# Recognition of a YcfA family protein by an antibody Fv

The target, a YcfA family protein from the Patescibacteria group, or possibly one domain of it: MPKLTQLKPREIEKILSNNGFVVNVSKSSHKQYFNPKTKAHTTVSFHSKAIPVGTLRSIIRQSQLNSDLFRR

The starting Fv: VH: EVQLVESGAEVKKPGSSVKVSCKASGGTLDNYVFSWVRQAPGQGLEWMGGIVPLFNYINYAQKFQGRVTITADRSTSTVYMELSGLRSEDTAVYYCAREPLSTGGELDALWGRGTLVTVSS VL: QSVLTQPPSASGTPGQRVTISCSGSSSNIGNNYVYWYQQLPGTAPKLLIYRNNKRPSGVPDRFSGSKSGTSASLAISGLRSEDEADYYCATYDDSSRGEVFGGGTKLTVL

The two are predicted to dock like this:
């Protein structure tokens, strides 16, 4: 099974939007997402060029999505 | 401690409108889903619609589409439900309920005590 | 009527285990989390179970939830007289893009 690796913020955003999340774009570099079905809520920082695996694991947990969606 | 304080009971004539308020006393609207659920006398619970103020996301049950309007005022931490074209079958207790947007932790739902709306001629 | 079907009534004696069913479809229970609410006479509903089988703080572990396919079940073990209430299942329904409640089950403790 491929290992979970760091992803770019826009790669994470695409996965979230493809899996039912809507976005709140604010003045902050941190975009917030929620899923109307599950009420799951997570935040993705667009400050960084890449999101480290540790932070990505937190995003996956908060999203309640299967981690396989985030593997290459 | 946060409480959901609903406006008082109302008696309405058929064809009129009612607007029920739900104040999140001691709290904020941010990071929550608010729902309106009604219960006619002796009947079950019926979801009317919900709002997520942070995302300006509103959805309505199909049965009430066109008659119900749900809004939020973040400055007063108050959510509103307005139902128009009232009929006798709209006589019910109207509840507001709040649940947090989930980050994977415990879900803690709060309910108002309900607002009785009586529609009679 | 309701897209989620519950028996209208259930009963048990103190100390027994009772189950309350909730039947739906792939577009609701099959795809989405199930919630259970308790409504004691004359009061607002209270959340008992969220995300199929999890309990909020303060809900005794004698209340449990499960889900299989397009059906969900609430089990109450060690039944007590104070459990006499109406019980509702709820879930998101994909086709209506909103929440739906079951018709409710009146539980009587004999």
């Amino acid at each position: 099974m491929p290992k979970l690796t760091q992803l770019k913020p826009r790669e994470i955003e695409k996965i979230l939007s493809n899996n039912g999340f809507v976005v709140n774009v604010s003045k902050s570099s941190h975009k917030q997402y929620f899923n109307p079905k599950t009420k799951a809520h997570t935040t993705v920082s667009f400050h960084s060029k890449a999101i480290p695996v540790g932070t990505l694991r937190s995003i996956i947990r908060q999203s309640q999505l299967n981690s396989d969606l985030f593997r290459r | 401690e946060v409480q959901l304080v609903e406006s008082g009971a109302e008696v309405k004539k058929p064809g009129s409108s009612v607007k029920v308020s739900c104040k999140a006393s001691g709290g904020t609207l941010d990071n929550y889903v608010f729902s309106w659920v009604r219960q006619a006398p002796g009947q079950g619970l019926e979801w009317m619609g919900g709002i997520v103020p942070l995302f300006n996301y509103i959805n309505y049950a199909q049965k009430f589409q066109g008659r119900v309007t749900i809004t939020a005022d973040r400055s007063t931490s108050t959510v509103y439900m307005e139902l128009s074209g009232l009929r006798s079958e709209d006589t019910a207790v109207y509840y507001c309920a709040r649940e947090p947007l989930s980050t994977g932790g415990e879900l803690d739902a709060l309910w108002g005590r309900g607002t009785l709306v009586t529609v009679s001629s | 009527q309701s897209v989620l079907t519950q028996p209208p009534s259930a009963s048990g004696t103190p100390g027994q285990r009772v189950t309350i069913s909730c039947s739906g479809s792939s577009s609701n229970i099959g795809n989405n989390y199930v919630y259970w609410y308790q409504q004691l006479p004359g009061t607002a509903p209270k959340l008992l179970i969220y995300r199929n089988n999890k309990r909020p703080s303060g809900v005794p572990d004698r209340f449990s939830g499960s889900k299989s396919g397009t059906s969900a079940s609430l089990a109450i073990s060690g039944l007590r007289s104070e459990d006499e209430a109406d019980y509702y299942c709820a879930t998101y329904d994909d086709s209506s893009r909103g929440e739906v409640f079951g018709g409710g089950t009146k539980l009587t403790v004999l």

The site centres on target strand residues Gln32 to Phe34 and Lys39 to His41. Around them lie loop residues Val22 to Val25, Pro36 to Thr38 and Gln64, and helical Gln62. Antibody numbering is sequential along each chain.

All structures and changes in binding here come from computation, not from measurement. Each mutant is made from, and compared with, the parent: the best design so far.

## 1. Light-chain Arg51 and Tyr92

Light-chain p.Arg51Thr and p.Tyr92Glu are made together. Arg51 in CDR-L2 grazes target Gln64, and Tyr92 in CDR-L3 rests against target Lys37.

The pair vs. the parent: predicted far weaker, and discarded. No reliable pose emerges. Lost packing on the lysine may matter, but neither replacement can be singled out.

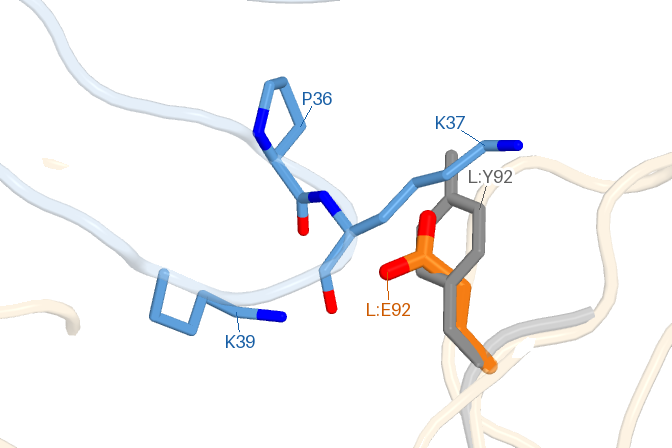
Light-chain p.Tyr92Glu laid onto the parent's pose, with the old side chain gray, the new one orange, and target Pro36, Lys37 and Lys39 blue. Each close-up shows one of several predicted models, with close polar atoms joined by dashes; the text counts only contacts that most of the models share.

## 2. Heavy-chain Pro100 and Ser102

Heavy-chain p.Pro100Lys and p.Ser102Asp both fall in CDR-H3. Pro100 has no lasting target contact. Ser102 pairs backbone to backbone with target Lys39 and His41 and hydrogen-bonds to target Gln64.

So, the mutant versus the parent: it is predicted to bind tighter, and becomes the parent. Asp102 keeps these bonds, while Lys100 finds no steady partner. Heavy-chain Tyr57 gains target Val22, and heavy-chain Thr103 leaves target Gln62. A carboxylate may suit this lysine-bearing surface, or the loop may settle better without proline; the two effects cannot be separated.

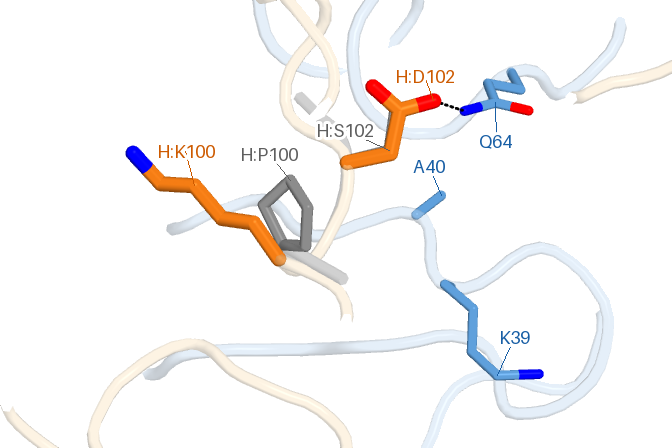
Heavy-chain p.Ser102Asp and p.Pro100Lys, with target Lys39, Ala40 and Gln64.

## 3. Heavy-chain Tyr57

Heavy-chain p.Tyr57Ile changes a CDR-H2 ring that covers target Val22, Phe34 and Pro36.

The mutant looks, in prediction, like a far worse binder than the parent, which stays. Ile57 reaches only Phe34. New contacts elsewhere, including a salt bridge from heavy-chain Glu99 to target Lys39, do not compensate. This nonpolar patch probably needs the breadth of a ring.

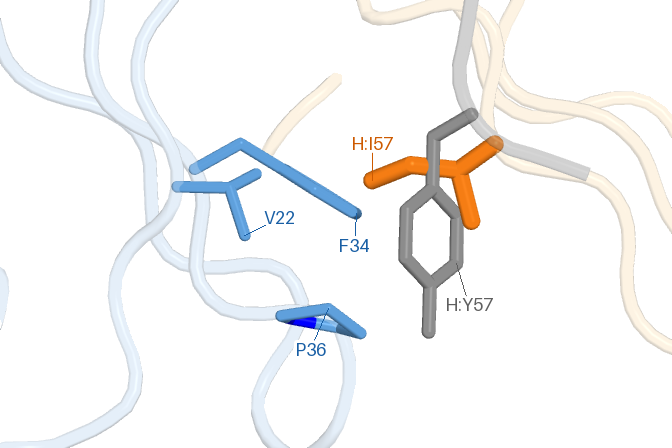
Heavy-chain p.Tyr57Ile, with target Val22, Phe34 and Pro36.

## 4. Heavy-chain Leu107

Heavy-chain p.Leu107Ile alters a CDR-H3 residue with no persistent target contact.

The replacement vs. the parent: predicted stronger, and carried forward. Ile107 also stays clear of the target, so contacts do not explain the gain. Its branching near the backbone might steady the loop.

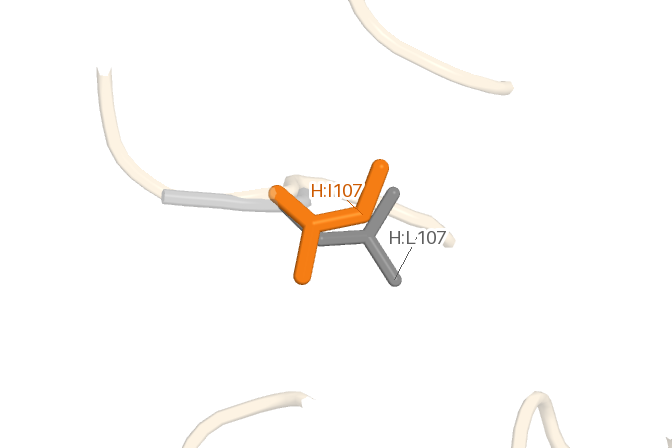
Heavy-chain p.Leu107Ile, with no target residue near enough to draw.

## 5. Light-chain Glu99

Light-chain p.Glu99Asp shortens the CDR-L3 side chain that forms a salt bridge with target Lys39.

So, the mutant versus the parent: they are predicted to bind about equally, and Glu99 stays. Asp99 only brushes the lysine. The close ion pair seems dispensable, perhaps because the negative charge remains nearby.

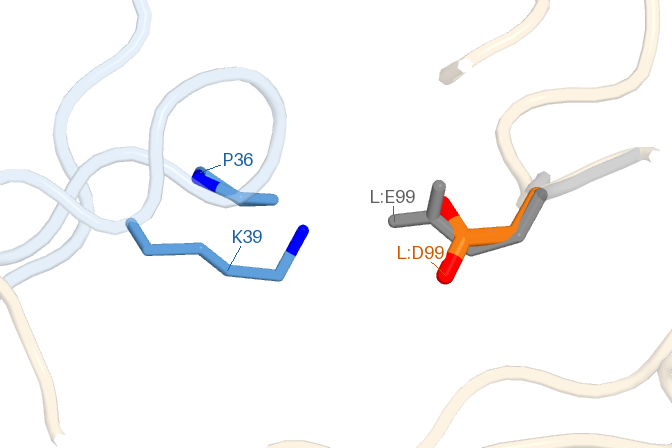
Light-chain p.Glu99Asp, with target Pro36 and Lys39.

## 6. Heavy-chain Asp102

Heavy-chain p.Asp102Pro replaces the residue bonded to the backbone of target Lys39 and His41, and to target Gln64.

The modelled mutant looks like a far worse binder than the parent and is dropped. Pro102 merely leans on Lys39, the hydrogen bonds gone. Heavy-chain Thr103 also loses target His41, and light-chain Tyr33 loses target Thr38. Proline has no amide hydrogen and restricts the backbone, which probably prevents the strand pairing that serine and aspartate allow.

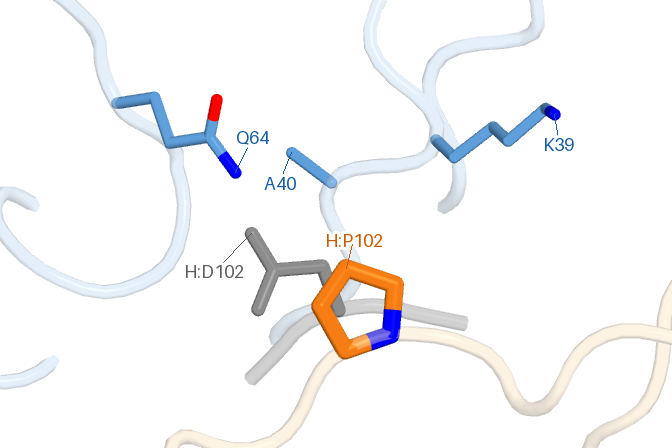
Heavy-chain p.Asp102Pro, with target Lys39, Ala40 and Gln64.

## 7. Heavy-chain Phe55

Heavy-chain p.Phe55Tyr adds a hydroxyl to a CDR-H2 ring nestled against target Val22 to Asn24 and Gln32 to Phe34.

The replacement vs. the parent: predicted weaker, and not kept. Tyr55 retains the packing and hydrogen-bonds to the backbone of target Tyr33, but heavy-chain Leu54 loses its backbone bond to target Asn24. Accommodating the hydroxyl may cost more, in shed water or loop adjustment, than its bond repays.

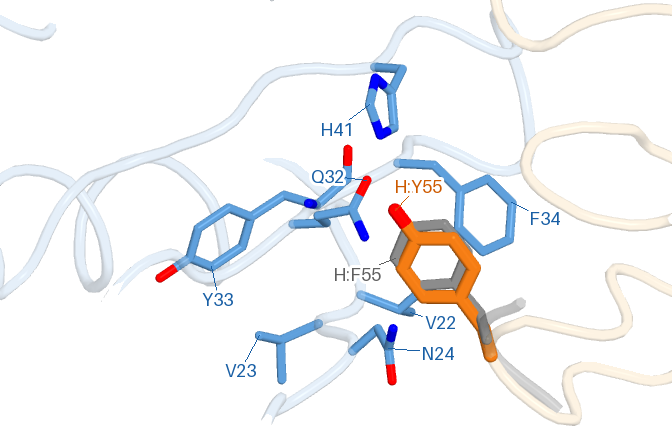
Heavy-chain p.Phe55Tyr, with target Val22 to Asn24, Gln32 to Phe34 and His41.

## 8. Heavy-chain Val33 and Leu101

Heavy-chain p.Val33Pro and p.Leu101Glu come together. Val33 in CDR-H1 touches target Lys39; Leu101 in CDR-H3 lies against target Phe34, Lys39 and His41.

So, the mutant versus the parent: it is predicted to bind far more weakly, and is discarded. Its pose is uncertain. Burying a charge beside Phe34 could be costly, as could forcing proline into CDR-H1, and either may be responsible.

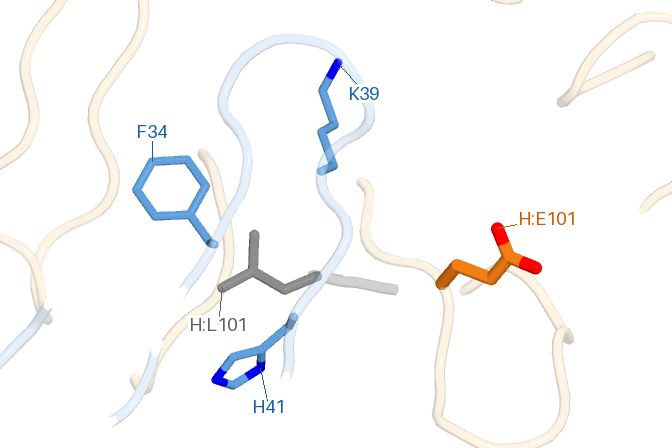
Heavy-chain p.Leu101Glu laid onto the parent's pose, with target Phe34, Lys39 and His41.

## 9. Heavy-chain Phe55

Heavy-chain p.Phe55Trp enlarges the ring that contacts target Val22 to Asn24 and Gln32 to Phe34.

The modelled mutant looks neither appreciably better nor worse than the parent, which stands. Trp55 holds those contacts, reaches target His41 and hydrogen-bonds to the backbone of target Val22. There appears to be room, so bulk alone is unlikely to explain the tyrosine result.

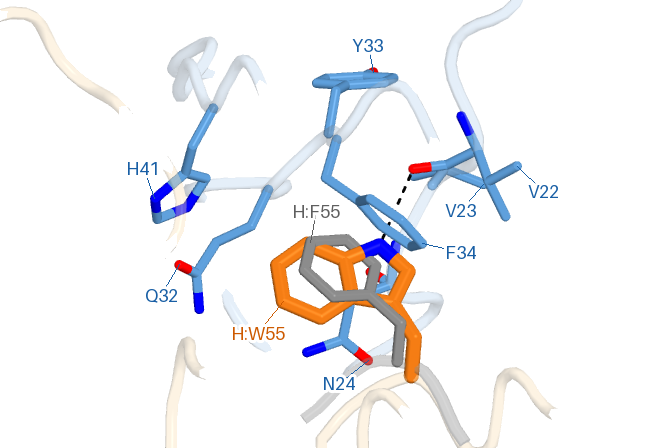
Heavy-chain p.Phe55Trp, with target Val22 to Asn24, Gln32 to Phe34 and His41.

## 10. Heavy-chain Asn31

Heavy-chain p.Asn31Leu makes a CDR-H1 position nonpolar. Asn31 just skims target Gln32 and His41.

The replacement vs. the parent: roughly equivalent in predicted binding, and not adopted. Leu31 settles against His41, but this probably peripheral contact brings no clear benefit.

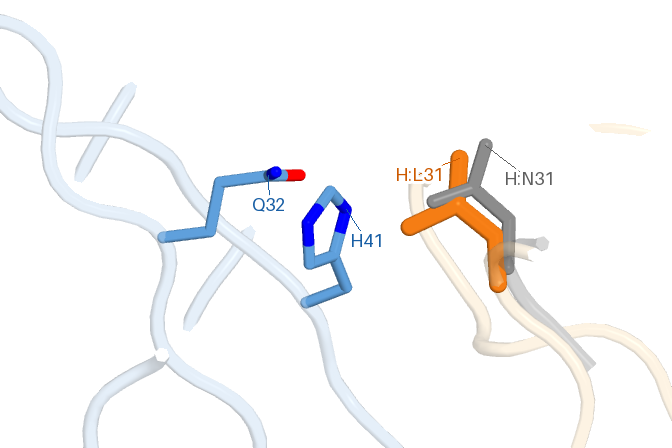
Heavy-chain p.Asn31Leu, with target Gln32 and His41.

## 11. Heavy-chain Phe55

Heavy-chain p.Phe55Ile puts a branched aliphatic group in place of the ring spanning target Val22 to Asn24 and Gln32 to Phe34.

So, the mutant versus the parent: it is predicted to bind far more weakly, and Phe55 stays. Ile55 loses target Val22, Val23 and Tyr33, and the bond from heavy-chain Leu54 to target Asn24 disappears. Hydrophobicity alone seems insufficient without a broad, flat face.

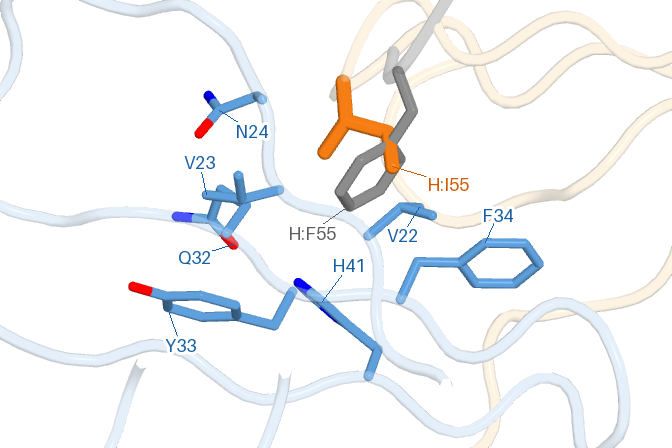
Heavy-chain p.Phe55Ile, with target Val22 to Asn24, Gln32 to Phe34 and His41.

## 12. Heavy-chain Asn31

Heavy-chain p.Asn31Tyr introduces a ring where asparagine lightly touches target Gln32 and His41.

The mutant looks, in prediction, about as good a binder as the parent, which is retained. Tyr31 rests on His41 as leucine does, suggesting a position tolerant of both size and polarity.

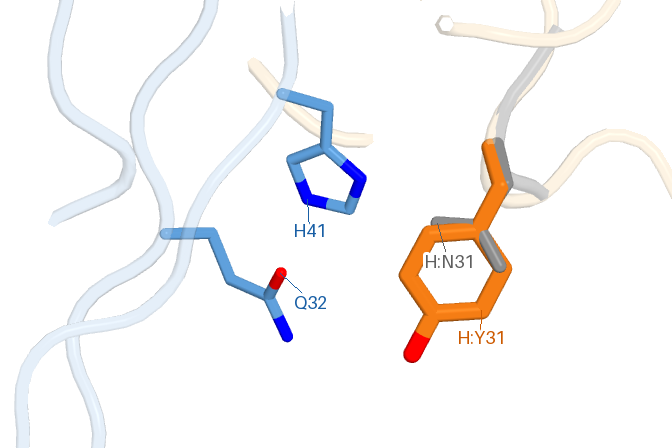
Heavy-chain p.Asn31Tyr, with target Gln32 and His41.

## 13. Heavy-chain Leu54

Heavy-chain p.Leu54Asn changes a CDR-H2 residue whose backbone hydrogen-bonds to target Asn24.

The replacement vs. the parent: predicted stronger, giving a new parent. Asn54 only grazes target Asn24, Val25 and Gln32, so the old bond seems inessential. Heavy-chain Asn31 now packs against target His41, and heavy-chain Asn56 against target Val25. An amide may suit these partly polar surroundings, or let the loop seat better.

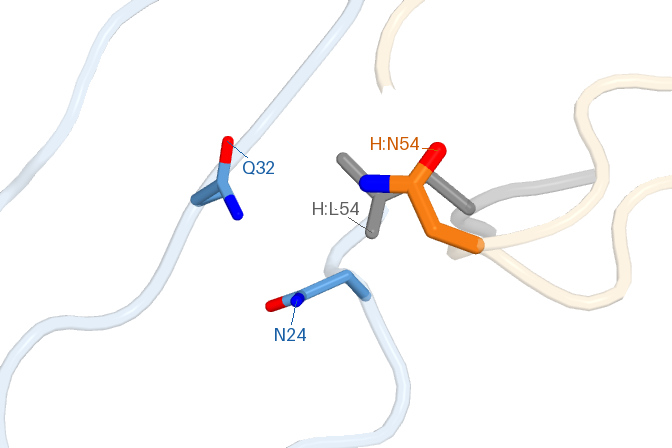
Heavy-chain p.Leu54Asn, with target Asn24 and Gln32.

## 14. Heavy-chain Leu101

Heavy-chain p.Leu101Asn makes the same exchange in CDR-H3, where leucine lies against target Phe34 and His41.

So, the mutant versus the parent: it is predicted to bind far more weakly, and is dropped. Asn101 trades both rings for target Lys39. Heavy-chain Asp102 loses its backbone pairing, and heavy-chain Tyr57 leaves Phe34. Leucine probably acts as a nonpolar anchor that keeps the neighbouring backbone in register.

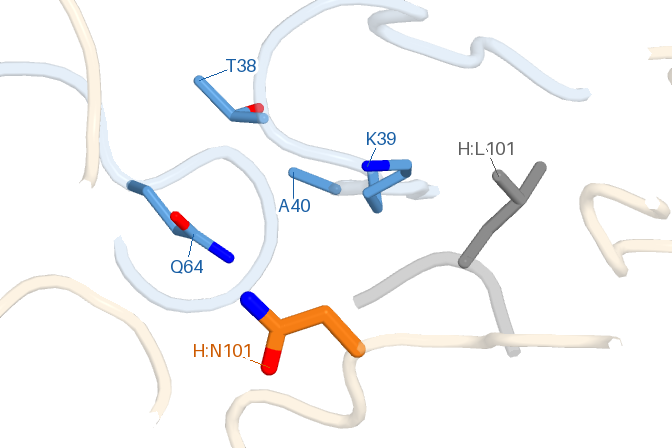
Heavy-chain p.Leu101Asn, with the parent laid onto the mutant's pose, beside target Thr38, Lys39, Ala40 and Gln64.

## 15. Heavy-chain Val33

Heavy-chain p.Val33Thr swaps a methyl for a hydroxyl in a side chain touching target Lys39.

The modelled mutant looks much like the parent as a binder and is not adopted. Thr33 keeps the contact, probably through its similar shape, though heavy-chain Asn56 slips off target Val25.

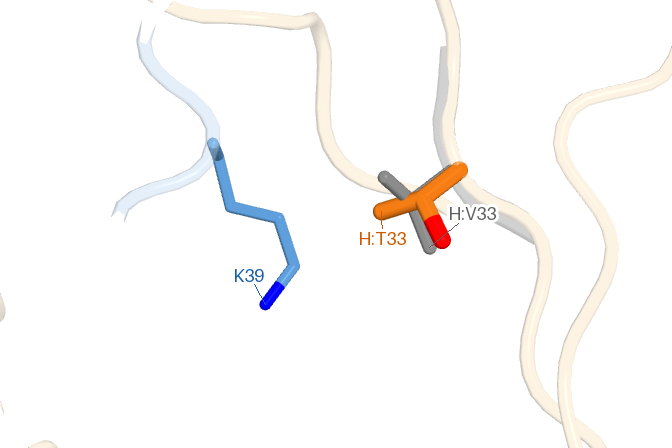
Heavy-chain p.Val33Thr, with target Lys39.

## 16. Heavy-chain Thr103

Heavy-chain p.Thr103Val makes the reverse swap in CDR-H3, against target His41.

The replacement vs. the parent: about equivalent in predicted binding, so Thr103 stays. Val103 preserves the packing, and heavy-chain Asn56 again loses target Val25. The hydroxyl appears unnecessary.

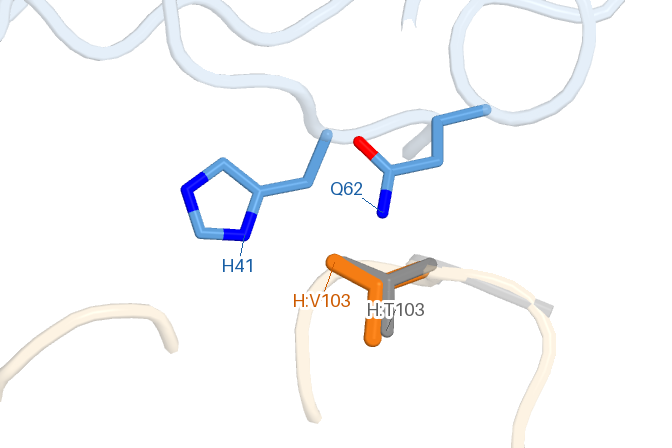
Heavy-chain p.Thr103Val, with target His41 and Gln62.

## 17. Heavy-chain Asn56 and light-chain Tyr92

Heavy-chain p.Asn56His accompanies light-chain p.Tyr92Arg. Asn56 contacts target Val25, and Tyr92 contacts target Lys37.

So, the mutant versus the parent: they are predicted to bind about equally, and the parent stands. His56 has no stable contact. Arg92 packs along Lys37 despite their like charges, and the backbone of light-chain Asn31 gains a hydrogen bond to that lysine. Gains may offset losses, but the individual effects are unresolved.

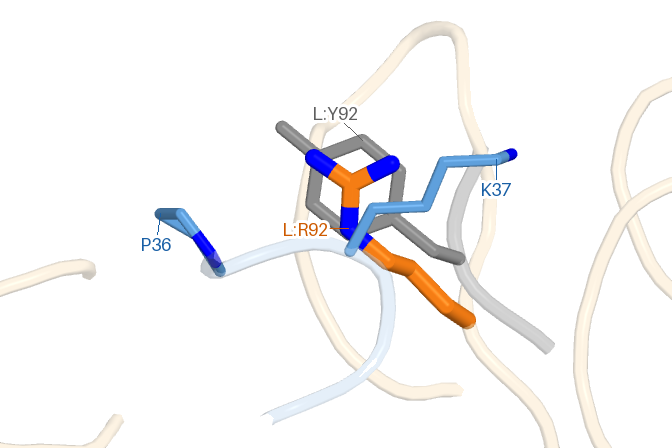
Light-chain p.Tyr92Arg, with target Pro36 and Lys37.

## 18. Light-chain Asn32

Light-chain p.Asn32Val replaces a CDR-L1 amide that hydrogen-bonds to target Lys37.

The modelled mutant looks no clearly better or worse than the parent and is not kept. Val32 scarcely reaches Lys37, while light-chain Asp94 adds packing against it. The lost bond probably matters little because the lysine has other partners.

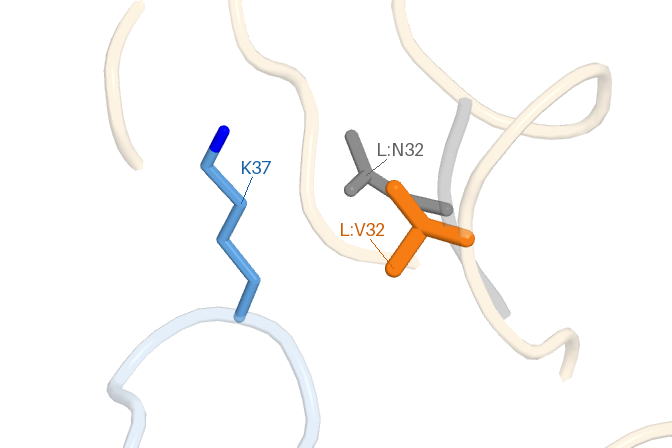
Light-chain p.Asn32Val, with target Lys37.

## The resulting design

The best design is mutant 13, carrying heavy-chain p.Leu54Asn, p.Pro100Lys, p.Ser102Asp and p.Leu107Ile. It is predicted to bind far better than the starting Fv, with a confidently modelled interface.

Its sequence: VH: EVQLVESGAEVKKPGSSVKVSCKASGGTLDNYVFSWVRQAPGQGLEWMGGIVPNFNYINYAQKFQGRVTITADRSTSTVYMELSGLRSEDTAVYYCAREKLDTGGEIDALWGRGTLVTVSS VL: QSVLTQPPSASGTPGQRVTISCSGSSSNIGNNYVYWYQQLPGTAPKLLIYRNNKRPSGVPDRFSGSKSGTSASLAISGLRSEDEADYYCATYDDSSRGEVFGGGTKLTVL

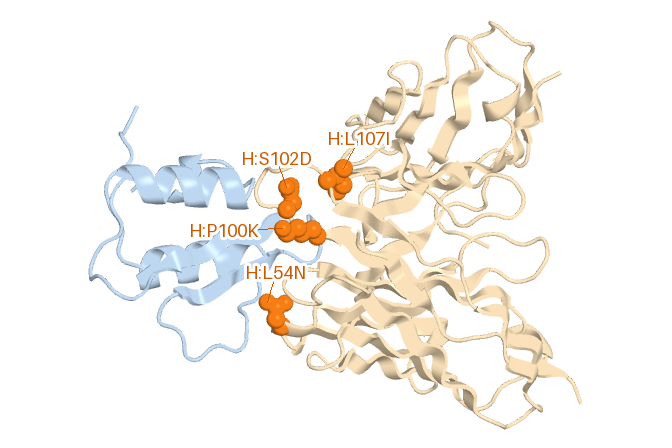
The final complex, with the target pale blue, the Fv pale orange and the side chains that differ from the start as orange spheres.

## What this target asks of a binder

The predictions favor nonpolar cover around target Phe34: phenylalanine or tryptophan at heavy-chain 55, tyrosine at 57 and leucine at 101. Beside this, heavy-chain 102 needs a backbone able to pair with target Lys39 and His41. Asparagine at heavy-chain 54 and isoleucine at 107 are favored despite little or no direct contact, as are heavy-chain Lys100 and Asp102 taken together.

Light-chain Asp94 and Glu99 meet target Lys37 and Lys39 with opposite charge, although the bridge from 99 can loosen. Heavy-chain 31, 33 and 103 and light-chain 32 tolerate the single replacements tried, without clear gain.

The predictions argue against isoleucine at heavy-chain 55 or 57, tyrosine at 55, a polar residue at 101 and proline at 102. Preserving the nonpolar cover and backbone pairing appears to matter more than adding hydrogen bonds or peripheral contacts.